# Fitting a minibinder to a charged helical surface

How does a small protein grip a surface covered in charge? Charged side chains are comfortable in water, and burying them costs energy unless they find suitable partners. This site, on the dATP/dGTP diphosphohydrolase N-terminal domain-containing protein from Gammaproteobacteria, mixes acids and bases with a few aromatic rings, mostly on helices.

Target sequence: MTKLTGWQLIANERKRQIKEEGWSLSHDDQHGAGVLASAALCYRDASGPDSVMPHNWPWDATWWKPKSRERNLERAGALYQAAAEVAERAQEYRVRDDLREHVASCANLLDSILEIEAN

Starting binder, a 90-residue miniprotein: MSDEFKRKIRDAMVEELKKQGVPVNDEMIDSIGKMLSLIKGPIVKSGLSEEELLELAREAAKEFAEKKENKEVDALILIFIEKIGEKVAQ

All structures and binding effects here come from computation, and none is a laboratory measurement. Each round mutates the best design so far, the incumbent, and is compared with it.

## Round 1: proline 42 to tyrosine

With proline 42 changed to tyrosine, the modelled complex seems more tightly bound. In the binder's second helix, Pro42 touches only the target's Trp7, whereas Tyr42 also reaches Thr5 and Gln8. The broader packing plausibly outweighs the loss of a salt bridge from binder Lys45 to target Asp111. This variant becomes the incumbent.

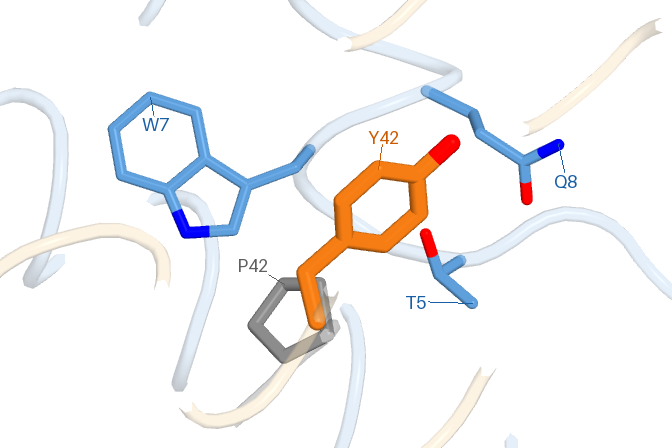
Proline 42 to tyrosine beside Thr5, Trp7 and Gln8, with the old side chain gray, the new one orange and target residues blue. In every panel, a dashed line is a polar contact in that particular model; a bond that most other predictions lack is treated as absent in the text.

## Round 2: serine 31 to alanine, aspartate 74 to glutamate

This variant is likely to bind far less avidly than the incumbent. Ser31, in the second helix, hydrogen-bonds to target Arg100. Asp74, in the fourth, forms a salt bridge with that arginine and a hydrogen bond with target Gln81. Removing the hydroxyl and lengthening the acid leaves no reliable binding geometry, and either change could be responsible.

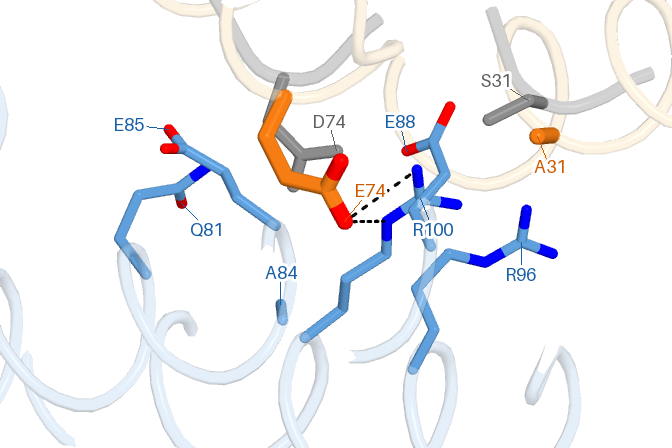
Serine 31 to alanine and aspartate 74 to glutamate, near target Gln81, Glu88 and Arg100.

## Round 3: tyrosine 42 to leucine

Changing tyrosine 42 to leucine is predicted to make the binder less potent. Leu42 keeps contact with the target's Thr5 but loses Trp7 and Gln8. A short, branched side chain apparently cannot span the patch that tyrosine covers, so Tyr42 stays.

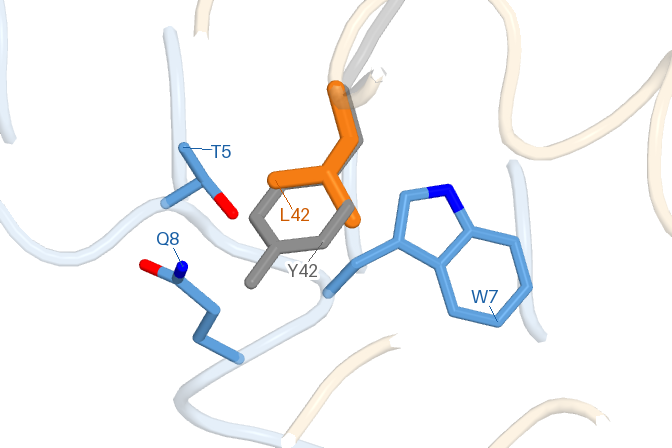
Tyrosine 42 to leucine beside target Thr5, Trp7 and Gln8.

## Round 4: glycine 85 to serine

With glycine 85 changed to serine, the predicted complex seems more loosely bound. Gly85, in the binder's fourth helix, only grazes target Gln8, while serine packs against it and adds a hydrogen bond. Those contacts don't explain the decline, though a new hydrogen bond need not repay the cost of displacing water.

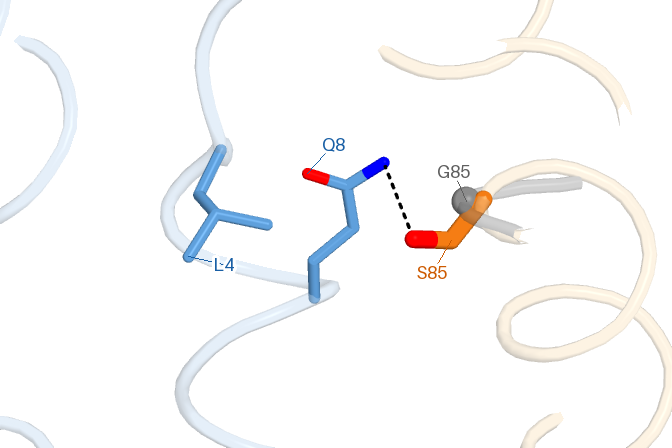
Glycine 85 to serine beside target Leu4 and Gln8.

## Round 5: tyrosine 42 to phenylalanine

The phenylalanine 42 variant is expected to bind far less avidly than the incumbent. It differs only by a hydroxyl, yet the model no longer places the binder with confidence. Tyr42 shows packing against target Thr5, Trp7 and Gln8 but no hydrogen bond, so the size of the effect is unexplained.

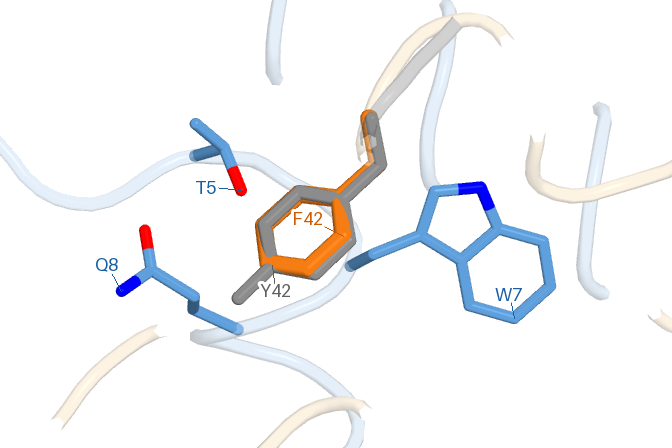
Tyrosine 42 to phenylalanine, overlaid on the earlier pose, beside target Thr5, Trp7 and Gln8.

## Round 6: leucine 38 to valine, aspartate 74 to tyrosine

Together these mutations are predicted to render the binder much less potent. Both original residues engage target Arg100, Leu38 by packing from the second helix and Asp74 by charge. Valine has less reach and tyrosine lacks the charge, but with no dependable pose, their effects cannot be separated.

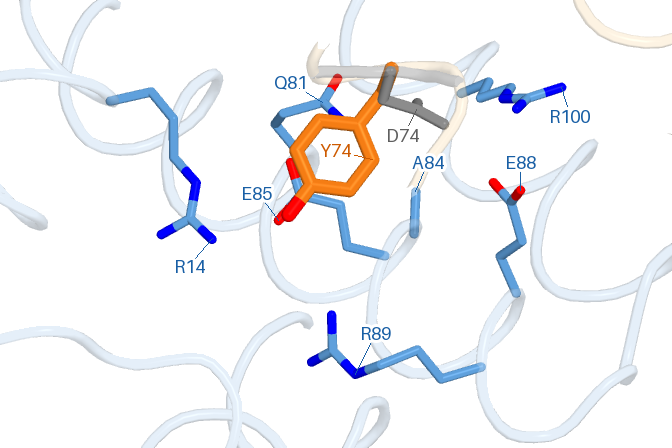
Aspartate 74 to tyrosine, overlaid on the earlier pose, near target Gln81, Glu85, Glu88 and Arg100.

## Round 7: serine 31 to glutamate, lysine 45 to alanine

With these two mutations, the computed complex seems far looser, and its arrangement is uncertain. Lys45, in the second helix, already lacks a steady partner, whereas Ser31 hydrogen-bonds to target Arg100. That casts suspicion on Glu31, which may be too long for the space, but neither mutation is tested alone.

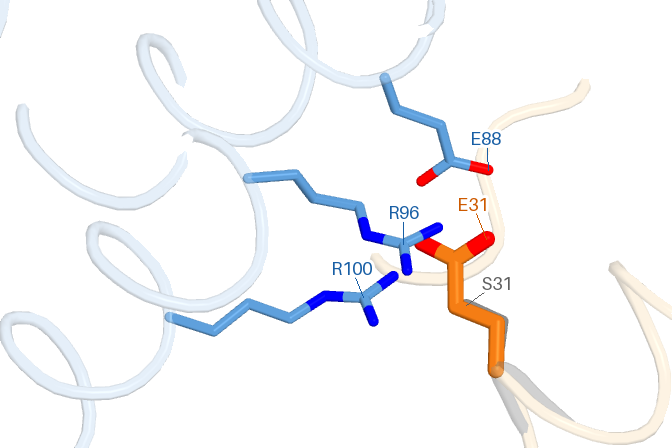
Serine 31 to glutamate, overlaid on the earlier pose, near target Glu88, Arg96 and Arg100.

## Round 8: glutamate 72 to serine

The serine 72 variant is predicted to bind more avidly than the incumbent. Glu72, in a binder loop, forms a salt bridge with target Arg89 but also presses against the acidic Glu85 and Glu88. Serine gives up the bridge and only brushes those acids, so relief from repulsion is probably worth more than the ion pair. Ser72 joins Tyr42 in the incumbent.

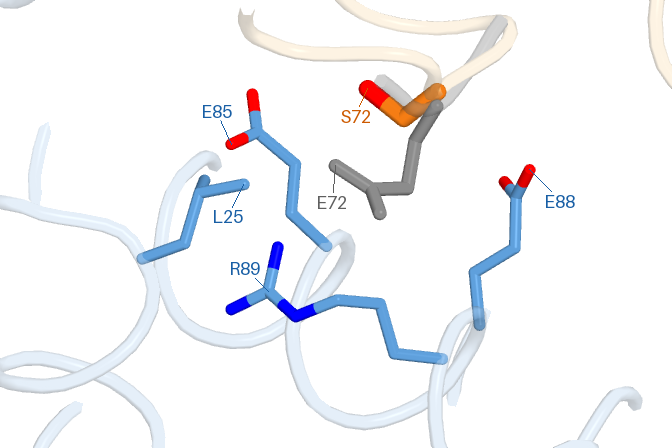
Glutamate 72 to serine near target Glu85, Glu88 and Arg89.

## Round 9: methionine 35 to tryptophan

Changing methionine 35 to tryptophan leaves predicted potency about the same. This second-helix position still packs against target Arg100 and now reaches Trp7. Binder Ser31 and Ser72 gain hydrogen bonds to target Arg96 and Glu88 respectively, but binder Glu27 also approaches the like-charged Glu88. Gains and costs may cancel, and Met35 stays.

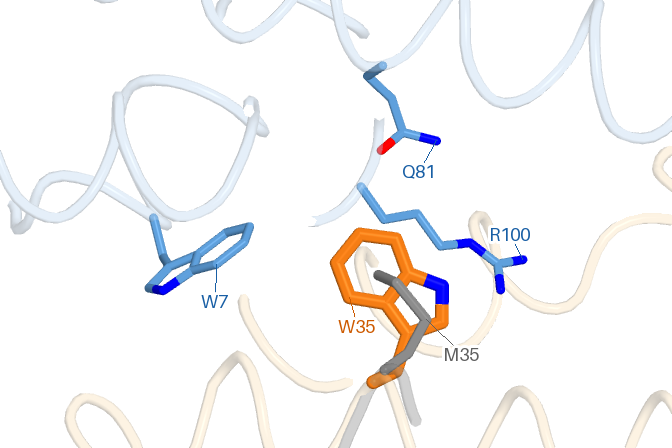
Methionine 35 to tryptophan near target Trp7, Gln81 and Arg100.

## Round 10: glutamate 27 to lysine

With glutamate 27 changed to lysine, the modelled complex seems less tightly bound. Both side chains lie against target Tyr93 from the second helix, but only glutamate forms a salt bridge with Arg96. Extra packing by binder Ser72 and Glu82, on target Glu85 and Lys15 respectively, apparently cannot compensate.

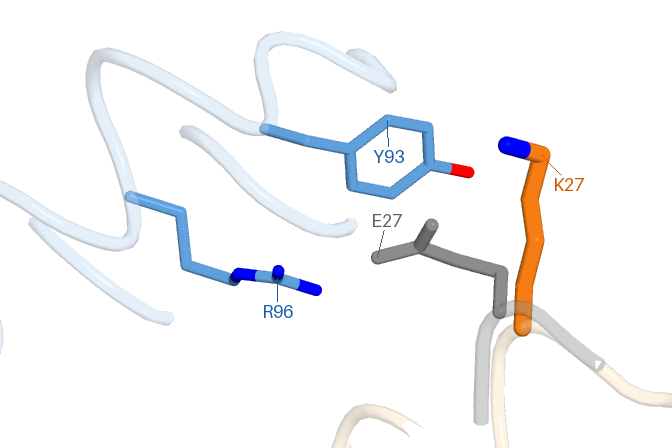
Glutamate 27 to lysine beside target Tyr93 and Arg96.

## Round 11: aspartate 74 to histidine

The histidine 74 variant is likely to bind much less avidly than the incumbent, and it has no trustworthy pose. This single mutation shows that the position matters in its own right. A bulkier, mostly neutral ring presumably cannot reproduce aspartate's salt bridge to target Arg100 together with its hydrogen bond to Gln81.

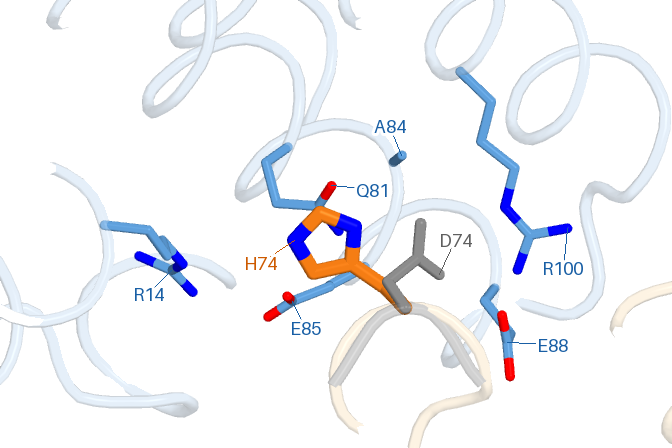
Aspartate 74 to histidine, overlaid on the earlier pose, near target Gln81, Glu85, Glu88 and Arg100.

## Round 12: glutamate 27 to tyrosine

Changing glutamate 27 to tyrosine is expected to make the binder less potent. Tyr27 packs against target Tyr93 and Arg96 and hydrogen-bonds to the latter, while binder Asp74 comes close to the like-charged target Glu85. As with lysine, the salt bridge to Arg96 is gone, suggesting that negative charge is what counts here.

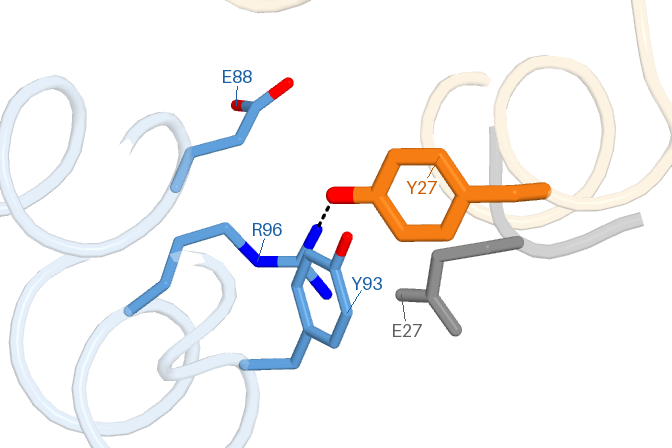
Glutamate 27 to tyrosine near target Glu88, Tyr93 and Arg96.

## Round 13: tyrosine 42 to methionine, aspartate 74 to glutamate

With this pair, the predicted complex seems more loosely bound. Met42 touches target Thr5 and Trp7 but misses Gln8. Glu74 keeps the bridge to Arg100 and adds packing on Ala84, but loses the hydrogen bond to Gln81. Either loss could matter. Glu74 can evidently sit in a modelled interface, so it may not alone explain round 2.

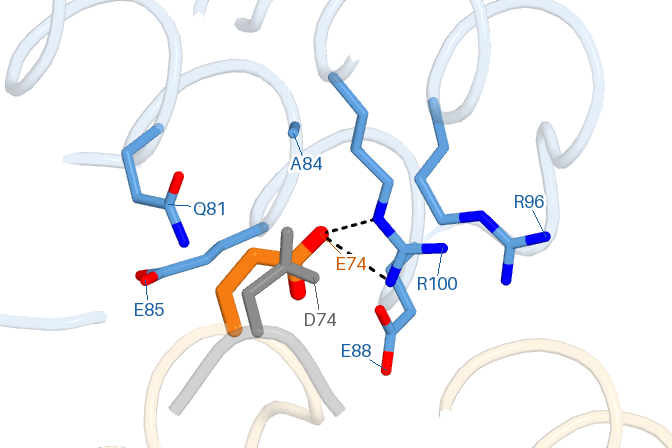
Aspartate 74 to glutamate near target Gln81, Ala84, Glu88 and Arg100.

## Round 14: aspartate 74 to tryptophan

The tryptophan 74 variant is predicted to bind less avidly than the incumbent. Its ring reaches target Trp7 and still packs on Gln81 and Glu85, while binder Ser31 gains a hydrogen bond to target Glu88. Aspartate's bonds to Arg100 and Gln81 both vanish, however. The added packing may be why tryptophan fares better than histidine, though Asp74 stays.

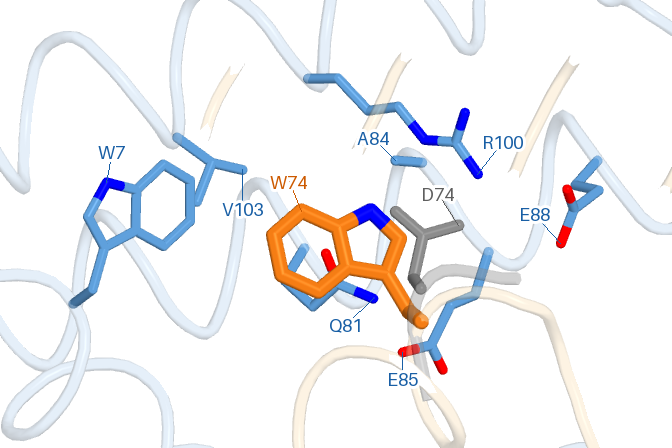
Aspartate 74 to tryptophan near target Trp7, Gln81, Glu85 and Arg100.

## Round 15: phenylalanine 5 to glutamate

Changing phenylalanine 5 to glutamate leaves the binder about equally potent in the prediction. The position lies in the binder's first helix, and neither side chain has a lasting contact with the target, which probably explains the indifference. Phe5 is retained.

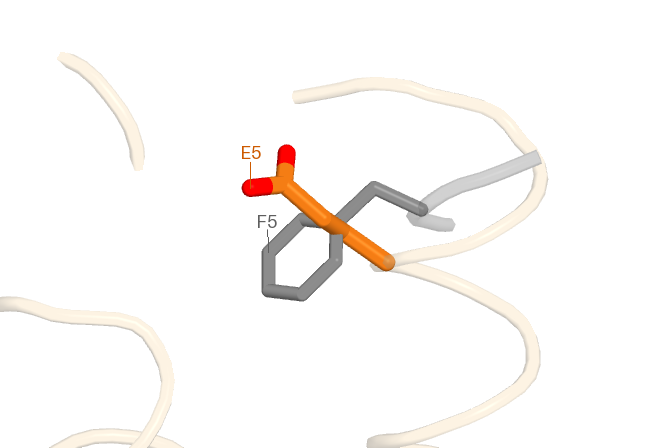
Phenylalanine 5 to glutamate, with no target residue close enough to draw.

## Round 16: methionine 35 to glutamine

With methionine 35 changed to glutamine, the modelled complex seems just as tightly bound. Gln35 still packs against target Arg100, and binder Ser72 picks up contact with target Glu85. Methionine, tryptophan and glutamine perform alike, suggesting that this position needs reach more than a particular chemistry. The incumbent is unchanged.

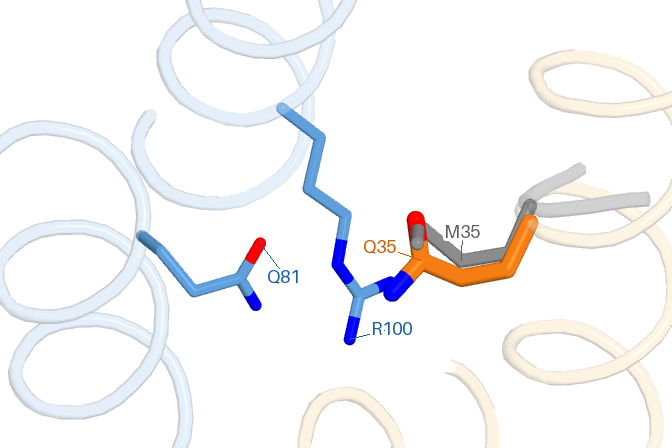
Methionine 35 to glutamine near target Gln81 and Arg100.

## Round 17: glutamate 27 to aspartate, leucine 38 to glycine

This variant is likely to bind far less avidly than the incumbent, and the model cannot settle on a placement. Aspartate keeps the charge but may fall short of target Arg96. Glycine removes the side chain that packs on target Arg100 and tends to destabilize helices. Either or both could account for the result.

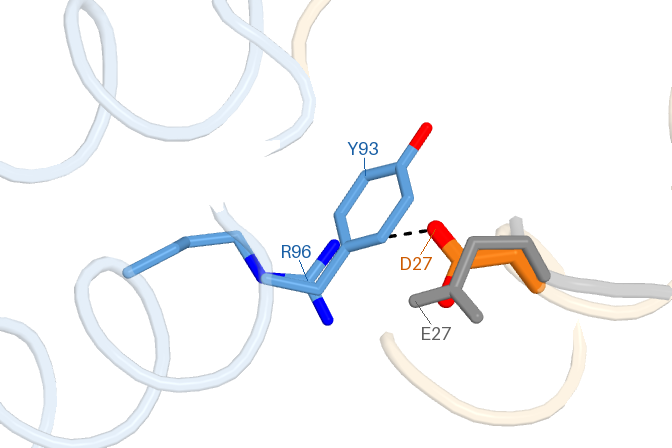
Glutamate 27 to aspartate beside target Tyr93 and Arg96.

## Round 18: methionine 35 to isoleucine, leucine 38 to tyrosine

These mutations are predicted to render the binder far less potent. Ile35 still packs on target Arg100, but Tyr38 leaves it for Glu101 and Ala104. Binder Ser31 gains a hydrogen bond to target Arg96, and Ser72 touches target Glu85. Given the tolerance seen at position 35, Tyr38 is the likelier cause, although it is not isolated.

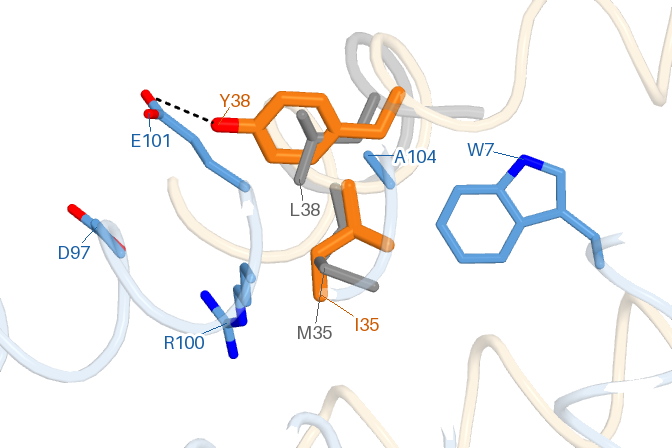
Methionine 35 to isoleucine and leucine 38 to tyrosine, near target Arg100, Glu101 and Ala104.

## Round 19: lysine 34 to isoleucine, leucine 78 to phenylalanine

With these two mutations, the predicted complex seems far more tightly bound. In the second helix, Lys34 pairs with target Asp97 but sits near the positive Arg96. Ile34 sheds both interactions and only skims Asp97 and Arg100. In the fourth helix, Phe78 keeps leucine's contacts with target Arg14 and Gln81 and trades Ala11 for Trp7.

Binder Ser31 and Ser72 gain hydrogen bonds to target Arg96 and Glu88 respectively, while Asp74 stops packing on target Glu85 but lies near its charge. Reduced repulsion and aromatic packing are both plausible causes, and neither mutation can take sole credit. Both are kept.

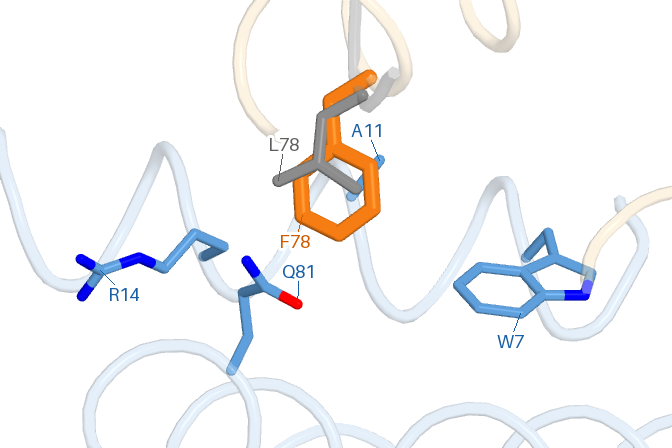
Leucine 78 to phenylalanine among target Trp7, Ala11, Arg14 and Gln81.

## The resulting design

The best design overall carries Ile34, Tyr42, Ser72 and Phe78. It is predicted to bind far better than the starting binder, with a confidently modelled interface.

Final sequence: MSDEFKRKIRDAMVEELKKQGVPVNDEMIDSIGIMLSLIKGYIVKSGLSEEELLELAREAAKEFAEKKENKSVDALIFIFIEKIGEKVAQ

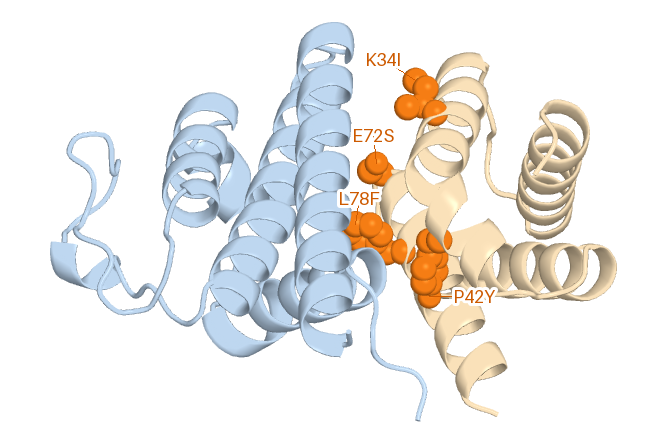
The whole final complex, with the target pale blue, the binder pale orange and side chains that differ from the start as orange spheres.

## What this target wants

The predictions favor close packing around the target's Trp7, supplied here by binder Ile39, Tyr42, Phe78 and Ile81. At position 42 they favor tyrosine specifically, which also covers Thr5 and Gln8. Nearby, glycine is preferred to serine at binder position 85.

They also favor acids placed against the target's arginines: Glu27 for Arg96, and Asp74 for Arg100 with a hydrogen bond to Gln81. Ser31 bonds to both arginines, and Leu38 packs on Arg100 and Ala104. Every variant altering Ser31 or Leu38 fares far worse, though always alongside a second mutation. Position 35 accepts varied side chains that reach Arg100. Binder Glu82 pairs with target Lys15, but its contribution is untested.

The predictions argue against swapping the acids at 27 and 74 for rings, reversing the charge at 27, or placing an acid at 72 beside the target's Glu85 and Glu88, where a small, neutral serine does better. Lysine at 34, near target Arg96, may be a similar liability. On this surface, a salt bridge is best judged together with the charges around it.